Biochemist: The target is a DUF2017 family protein from an unclassified Jatrophihabitans.

Target sequence: MRVGAGREGAKVRVDAGEAATLVTLLTDLLAALQPDGLDAHDPVRQRLFPDGYRDDPASARAFRDLTESSLGAERTERVRRCLAEVSALGDRPAQVVLDDEAGDRWLRVLADLRLAVGTRLGVTEQTDFHDGDGPDAAARSVYLWLTAVQDALVRALMN

Starting minibinder sequence: SRKYILDLADSYSIVLDYIDAGMKEFAKELFEYYVKKFSKEYEKMDEEARRIFKKWKEKLEKKL

Here is the predicted structure of the unmutated complex.
Amino acid sequence: MRVGAGREGAKVRVDAGEAATLVTLLTDLLAALQPDGLDAHDPVRQRLFPDGYRDDPASARAFRDLTESSLGAERTERVRRCLAEVSALGDRPAQVVLDDEAGDRWLRVLADLRLAVGTRLGVTEQTDFHDGDGPDAAARSVYLWLTAVQDALVRALMN
Amino acid sequence: SRKYILDLADSYSIVLDYIDAGMKEFAKELFEYYVKKFSKEYEKMDEEARRIFKKWKEKLEKKL
Repeated sequence: MRVGAGREGAKVRVDAGEAATLVTLLTDLLAALQPDGLDAHDPVRQRLFPDGYRDDPASARAFRDLTESSLGAERTERVRRCLAEVSALGDRPAQVVLDDEAGDRWLRVLADLRLAVGTRLGVTEQTDFHDGDGPDAAARSVYLWLTAVQDALVRALMN
Repeated sequence: SRKYILDLADSYSIVLDYIDAGMKEFAKELFEYYVKKFSKEYEKMDEEARRIFKKWKEKLEKKL
């Protein structure tokens, strides 16, 4: 996937294989964001809805109770919009232009996708991605691809 | 260099999430925390990461 800067926003080139991958990832994220989509102790849920008051359990619970329904609704809507946009590209290579609002929305959705995939892989800053033959090779390739896309999109939007 | 760009992308998304949740005062506190964090590491950033950090601040200031 190629991402470049333009006067009207980020120019994104998506081939059919990349679009299909995004549809799969976005569909899975949408399911995870449903009210019963992830267990309360699931590390992906904890990363998507972090506590604002890490050193005070009572304040952390109150913060979660106030924010999870609102954050969940906003994330769900952004993911639905991105899924609809990718689904509309069809089975041919396409170029889209993301204005400032769409660019920000895609950055947020890509961050959530990368966080979810990285959490399932147990990715840390010390993780070595040079082992392409491991049992999680496909998932690691997706994580690296999401990382490259996120990096390129930030550079295009904040030029 | 990529590390700082990805950290900027992630923090940008987090601040926007709290703005959209209607928690603008908390979002301002998070913004100030990230500004302080990245400012301490500014001399470790390359020129491109520094330029993106400046734009990152501008974009969030307009929304806060």

Structural biologist: All structures and binding effects here are computed predictions, not experimental measurements.

Biochemist: What does D10E, in the binder's first helix, do?

Structural biologist: It ranks about the same, so the starting sequence remains the working design. D10 forms a salt bridge with target R114. The longer glutamate, in a different binding pose, pairs instead with target R75, R78 and R108, but lies near the like-charged D112.

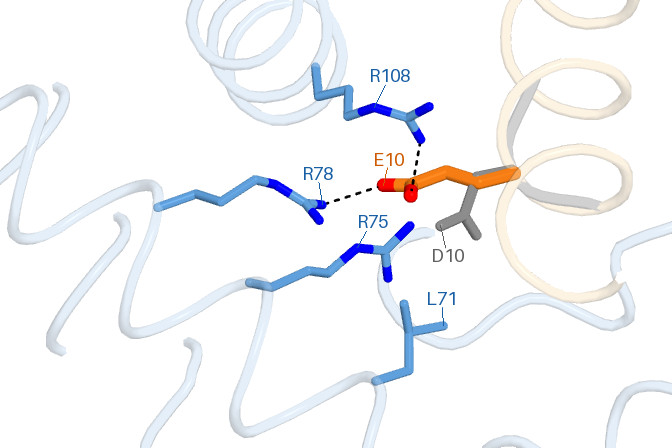
D10E near target R75, R78 and R108, with the old binder overlaid on the new pose (old side chain gray, new orange, target residues blue). These views use one predicted model apiece and draw its polar contacts as dashes; the discussion ignores those that don't recur across predictions.

Biochemist: And D20A, farther along that helix?

Structural biologist: Predicted affinity is essentially unchanged, and D20 stays. Alanine gives up salt bridges to target R78 and R108 but also removes a negative charge beside target E74, so the effects may cancel.

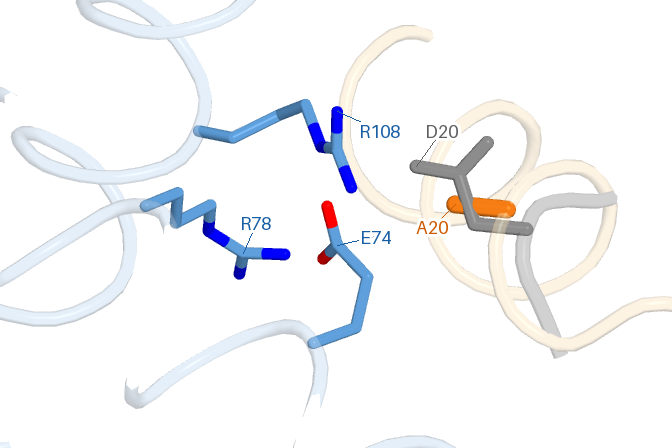
D20A with target E74, R78 and R108.

Biochemist: What about D17F, one turn back?

Structural biologist: That variant ranks worse. D17 pairs with three target arginines, R75, R78 and R108. Phenylalanine rests against target P50, L71 and R75, but this packing apparently cannot make up for the missing charge.

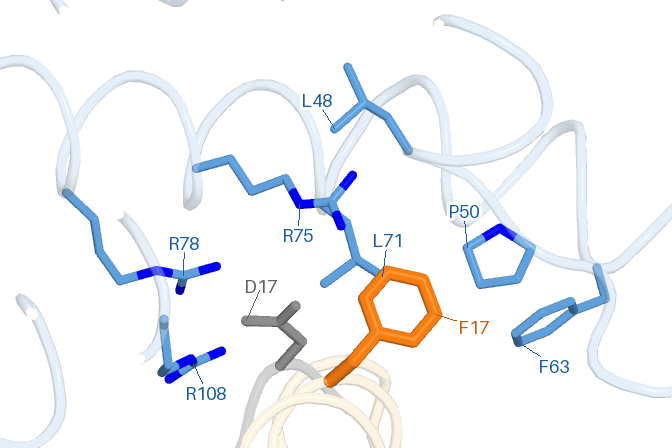
D17F among target P50, L71, R75, R78 and R108.

Biochemist: How does I52D fare in the third helix?

Structural biologist: Predicted affinity falls sharply. I52 lies against target R155 and M158, whereas the variant has no reliable binding pose. A charged group probably suits this nonpolar contact poorly.

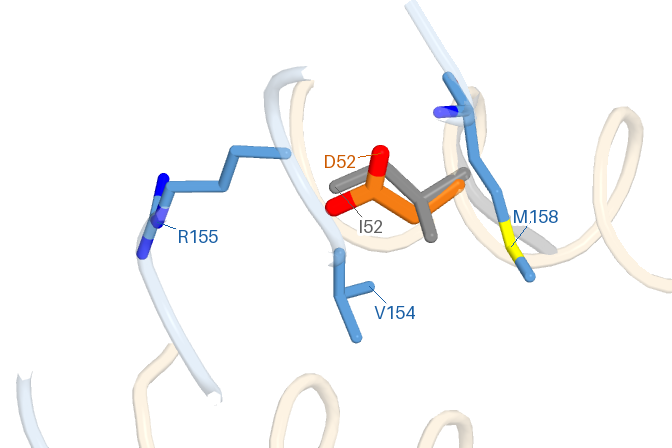
I52D overlaid on the earlier pose, beside target V154, R155 and M158.

Biochemist: Suppose Y12W and S13Y in the first helix accompany M23S in the following loop?

Structural biologist: The calculation strongly disfavors them. Originally, Y12 hydrogen-bonds to target D104, S13 touches target R108, and M23 meets target F63 and T67. The variant cannot be placed with confidence, so added bulk and lost loop packing both remain suspects.

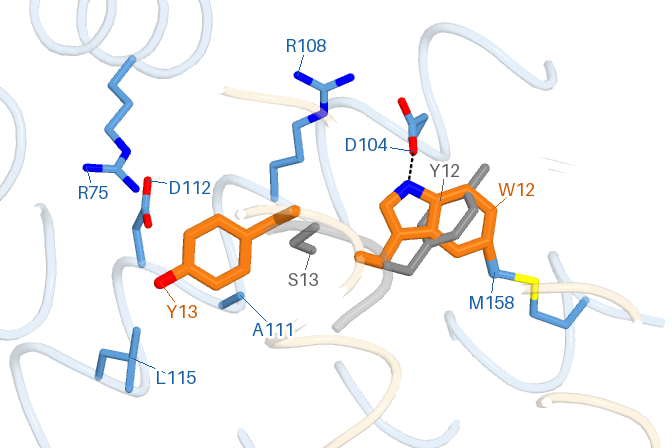
S13Y and Y12W near target D104, R108, A111 and M158.

Biochemist: And R2E, I5T and Y12K, all in the first helix?

Structural biologist: Together they rank far worse. R2 only grazes the target, but I5 sits against target D151 and V154, and Y12 against target L107 and M158. Losing hydrophobic surface may matter, though the new arrangement is too uncertain to tell.

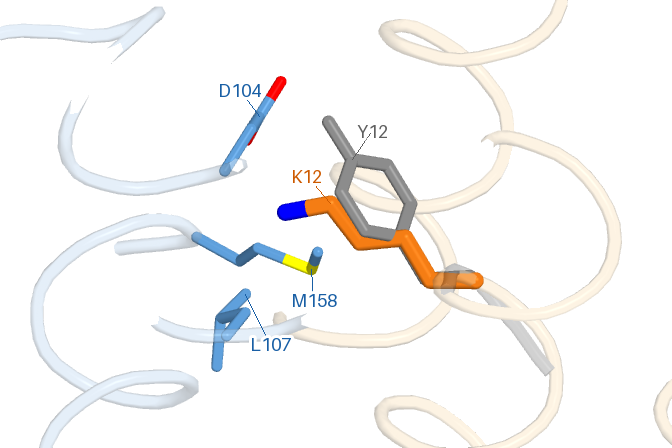
Y12K overlaid on the earlier pose, with target D104, L107 and M158.

Biochemist: What of A9H and Y12R, with K59F in the third helix?

Structural biologist: They are predicted to diminish binding greatly, and no dependable pose emerges. Histidine might crowd the spot where A9 meets target Q150, and phenylalanine cannot reproduce K59's salt bridges to target D100 and D104. No single replacement can be blamed.

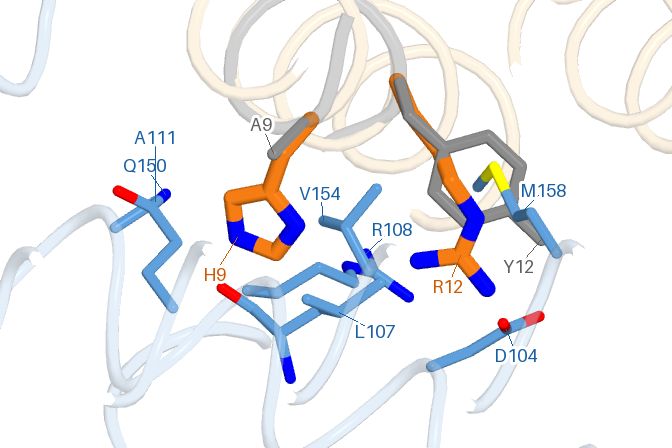
A9H and Y12R overlaid on the earlier pose, near target D104, Q150 and M158.

Biochemist: How about I5R, Y12N and S13I?

Structural biologist: Predicted affinity falls. R5 gains a salt bridge to target D151 but approaches the positive R155, while I13 extends its packing to target L107 and A111. The short N12 keeps none of tyrosine's steady contacts, which may outweigh those gains.

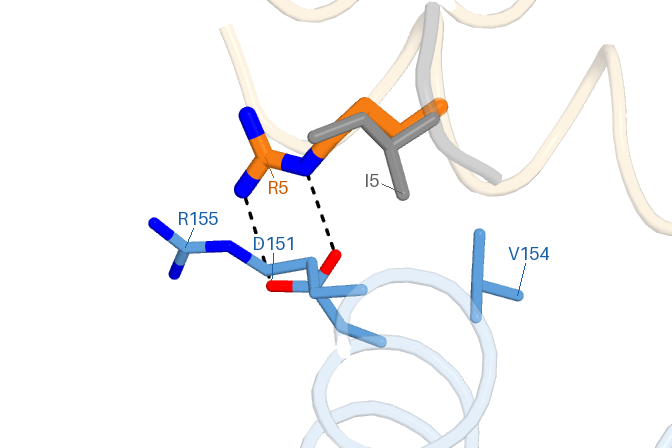
I5R beside target D151, V154 and R155.

Biochemist: What happens with Y12R, F26K and W56Y, one in each helix?

Structural biologist: This variant ranks better and becomes the working design. R12 turns the hydrogen bond with target D104 into a salt bridge and still touches target M158, as does Y56. K26 loses phenylalanine's contact with target F63. The new charge pair plausibly helps, but it is not isolated, and Y12R also appears in an earlier, strongly disfavored combination.

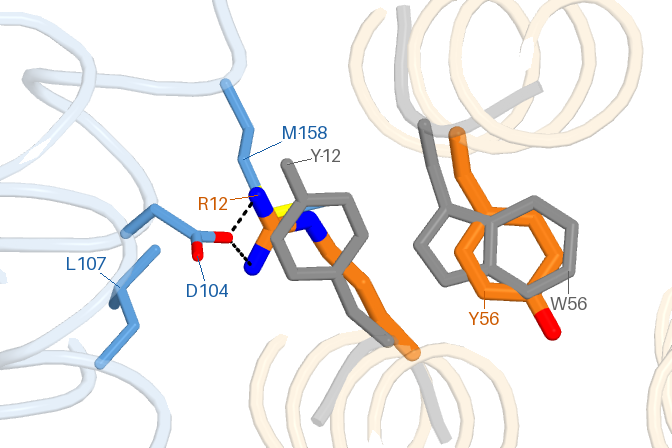
Y12R and W56Y with target D104, L107 and M158.

Biochemist: From there, what does D17A do?

Structural biologist: It ranks far worse. The salt bridges to target R75, R78 and R108 disappear, and the binder shifts to a pose with A17 against target R114. That suggests the aspartate helps position the helix.

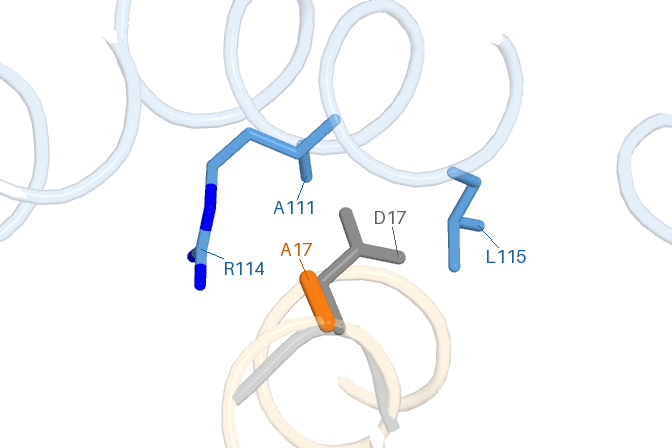
D17A near target A111, R114 and L115, with the old binder overlaid on the new pose.

Biochemist: And R2W, L16R and A21L along the first helix?

Structural biologist: Predicted affinity falls steeply. In the working design, R2 pairs with target D151, L16 lies on target R108, and A21 touches target L71. Breaking a charge pair or putting arginine beside arginine could hurt, but there is no trustworthy pose to check.

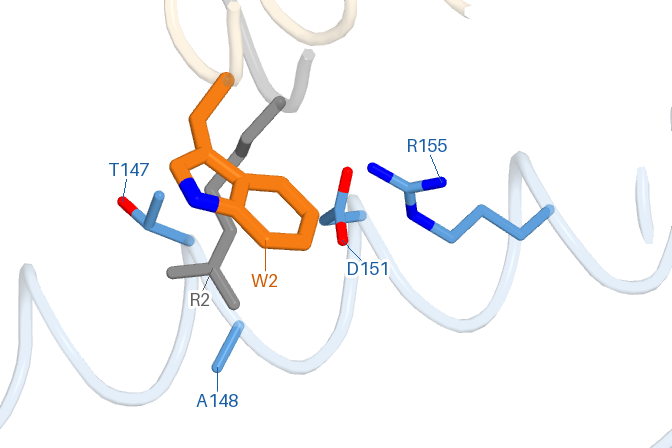
R2W near target T147, A148, D151 and R155.

Biochemist: What about S13W, L16Q and A21F?

Structural biologist: These are heavily disfavored, leaving the binder's placement unresolved. S13 and L16 both contact target R108, and A21 is close to target L71. Large rings may not fit where the two small residues sit.

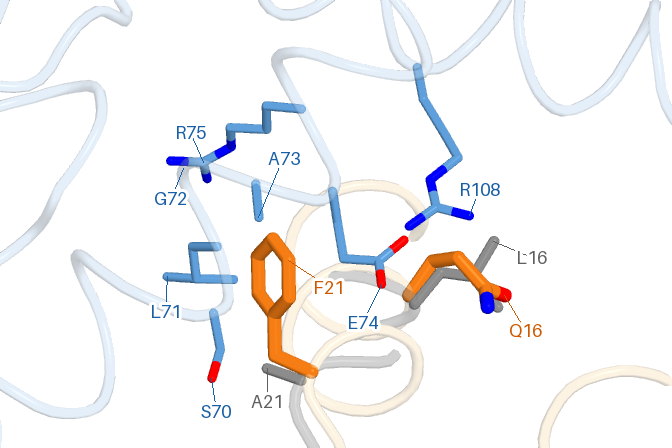
A21F and L16Q overlaid on the earlier pose, near target S70, L71, E74 and R108.

Biochemist: How does R12K compare with the working design?

Structural biologist: It is predicted to diminish binding substantially. Lysine keeps the salt bridge to target D104 but loses the contact with target M158. Arginine's broad guanidinium group may supply packing as well as charge, although the contacts hardly explain so large a drop.

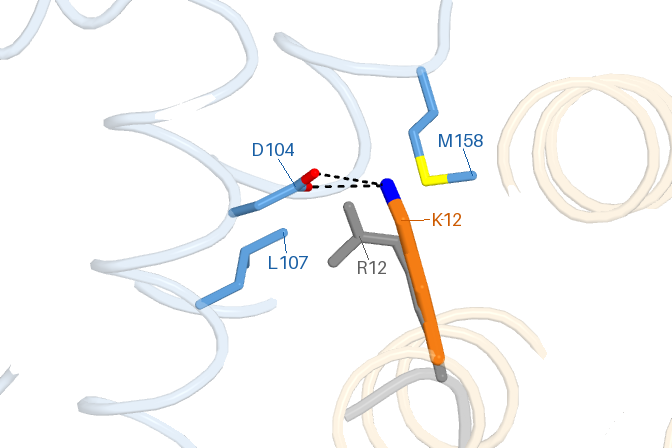
R12K with target D104, L107 and M158.

Biochemist: And D17W and D20E, with R51F in the third helix?

Structural biologist: That combination ranks far worse, with no credible bound arrangement. It removes D17's charge from the target's arginine cluster, lengthens D20, and replaces a side chain that hydrogen-bonds to target N159. The single replacements at binder position 17 make D17W a likely contributor.

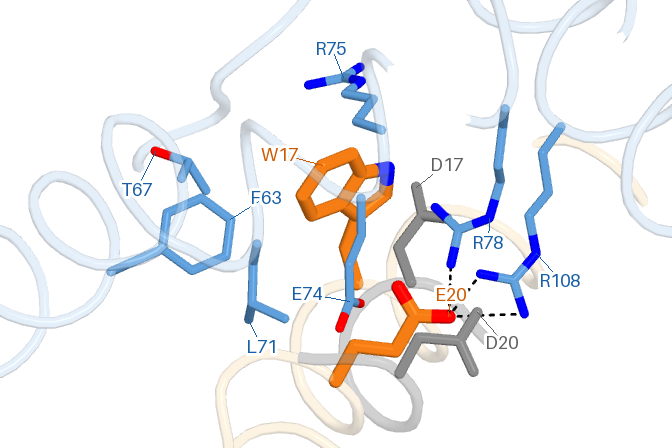
D17W and D20E near target E74, R75, R78 and R108.

Biochemist: What does D17E do alone?

Structural biologist: The calculation disfavors it. Glutamate still pairs with target R78 and R108 but merely rests against R75. Side-chain length seems to matter here along with charge.

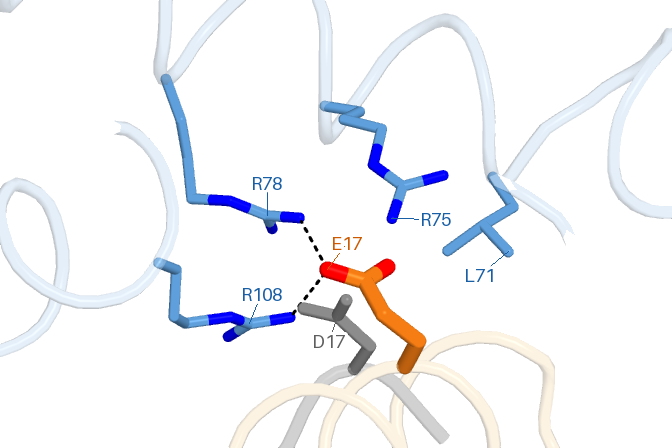
D17E among target L71, R75, R78 and R108.

Biochemist: How about D10N, with E25D and K26Y in the second helix?

Structural biologist: Predicted affinity rises, and all three enter the working design. N10 exchanges the salt bridge to target R114 for a hydrogen bond to target Q150. Y26 settles against target Y53 and F63, where lysine made no lasting contact, while binder position 25 stays out of steady contact. Aromatic packing is a plausible reason, but the contributions cannot be separated.

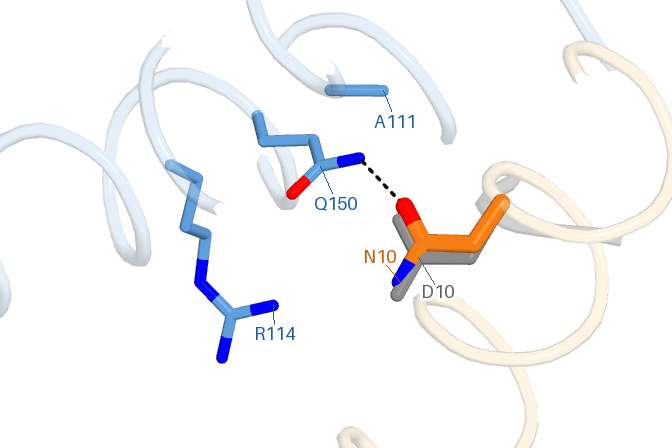
D10N with target A111, R114 and Q150.

Biochemist: And A9G in the first helix?

Structural biologist: It is predicted to boost binding and is carried forward. Alanine presses on target V154, whereas glycine only brushes V154 and M158. Binder I5, I52 and Y56 gain contacts with target D151, R155 and M158, respectively. Glycine usually costs helix stability, but dropping the methyl may let these neighbors seat more closely.

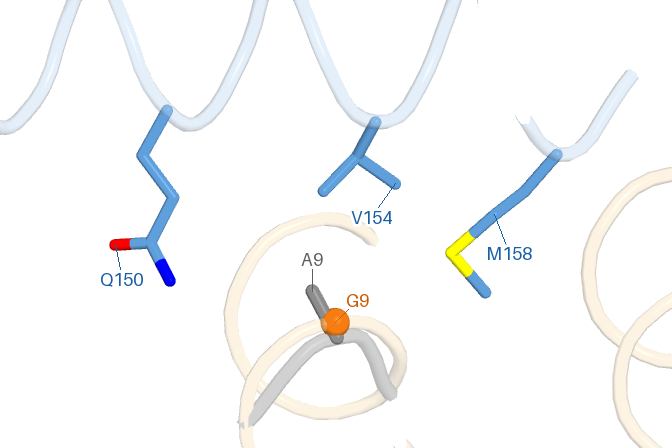
A9G beside target Q150, V154 and M158.

Biochemist: What happens with D20Y?

Structural biologist: It ranks far worse. Tyrosine lies against target E74 and R108, forfeiting the salt bridges to R78 and R108. Binder L16 also loses its backbone hydrogen bond to target R108. Since alanine is tolerated in the starting design, bulk may matter more than lost charge.

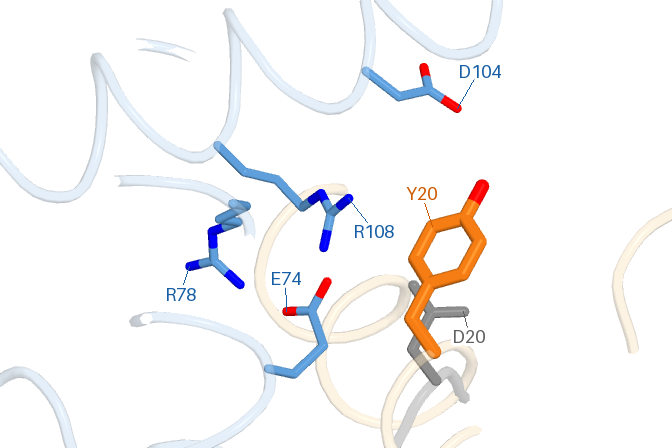
D20Y near target E74, R78, D104 and R108.

Biochemist: And R12M, D20W and A21F together?

Structural biologist: Predicted affinity falls a long way. M12 touches target L107 and M158 but cannot form a salt bridge with D104. W20 trades its arginine partners for a hydrogen bond to target E74, which F21 now also touches. The added packing apparently fails to replace the charge pairs.

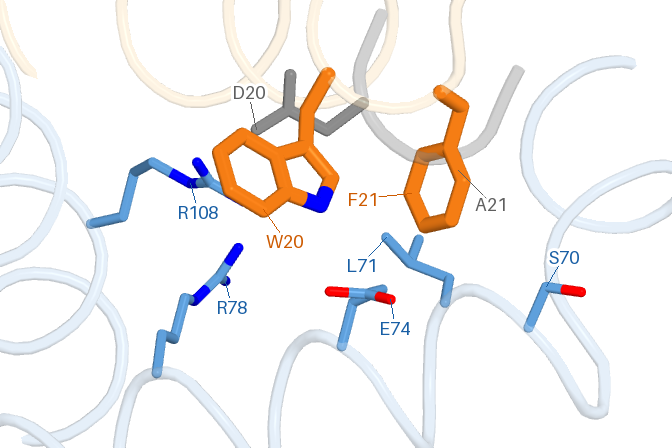
A21F and D20W near target S70, L71, E74, R78 and R108.

Biochemist: Which design comes out best overall?

Structural biologist: The one carrying A9G, D10N, Y12R, E25D, F26Y and W56Y. It ranks far better than the start, and its interface is confidently predicted.

Final sequence: SRKYILDLGNSRSIVLDYIDAGMKDYAKELFEYYVKKFSKEYEKMDEEARRIFKKYKEKLEKKL

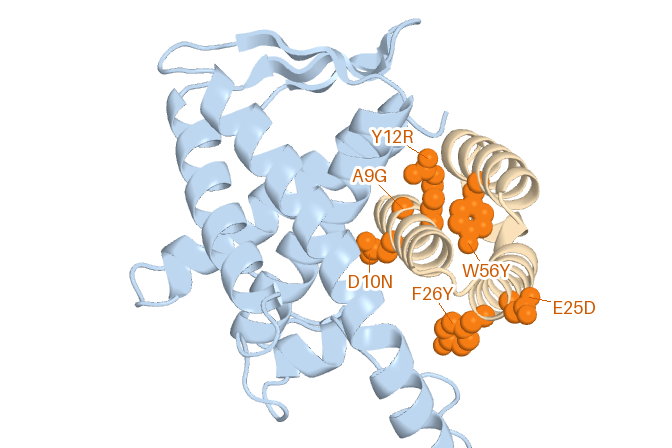
The final complex, with the target pale blue, the binder pale orange and side chains that differ from the start as orange spheres.

Biochemist: So what does this target want from a binder?

Structural biologist: The predictions favor a first helix with closely matched charges: aspartate at 17 for target R75, R78 and R108, and arginine at 12 for target D104 and M158. Even glutamate and lysine, respectively, are disfavored substitutes. Glycine is preferred to alanine at 9, and position 20 suits a compact residue such as aspartate.

Around these, the favored design has a hydrophobic I52 against target V154, R155 and M158. It also places Y26 against target Y53 and F63, and N10 by target Q150, though those two are supported only in combination. Binder R2, E48 and K59 add salt bridges to target D151, R155 and D104, respectively.

The predictions argue against removing the charge at 17, putting an acid at 52, or placing large rings at 17 or 20. Bulk at 13 and 21 also looks risky, though that evidence comes only from variants with several replacements.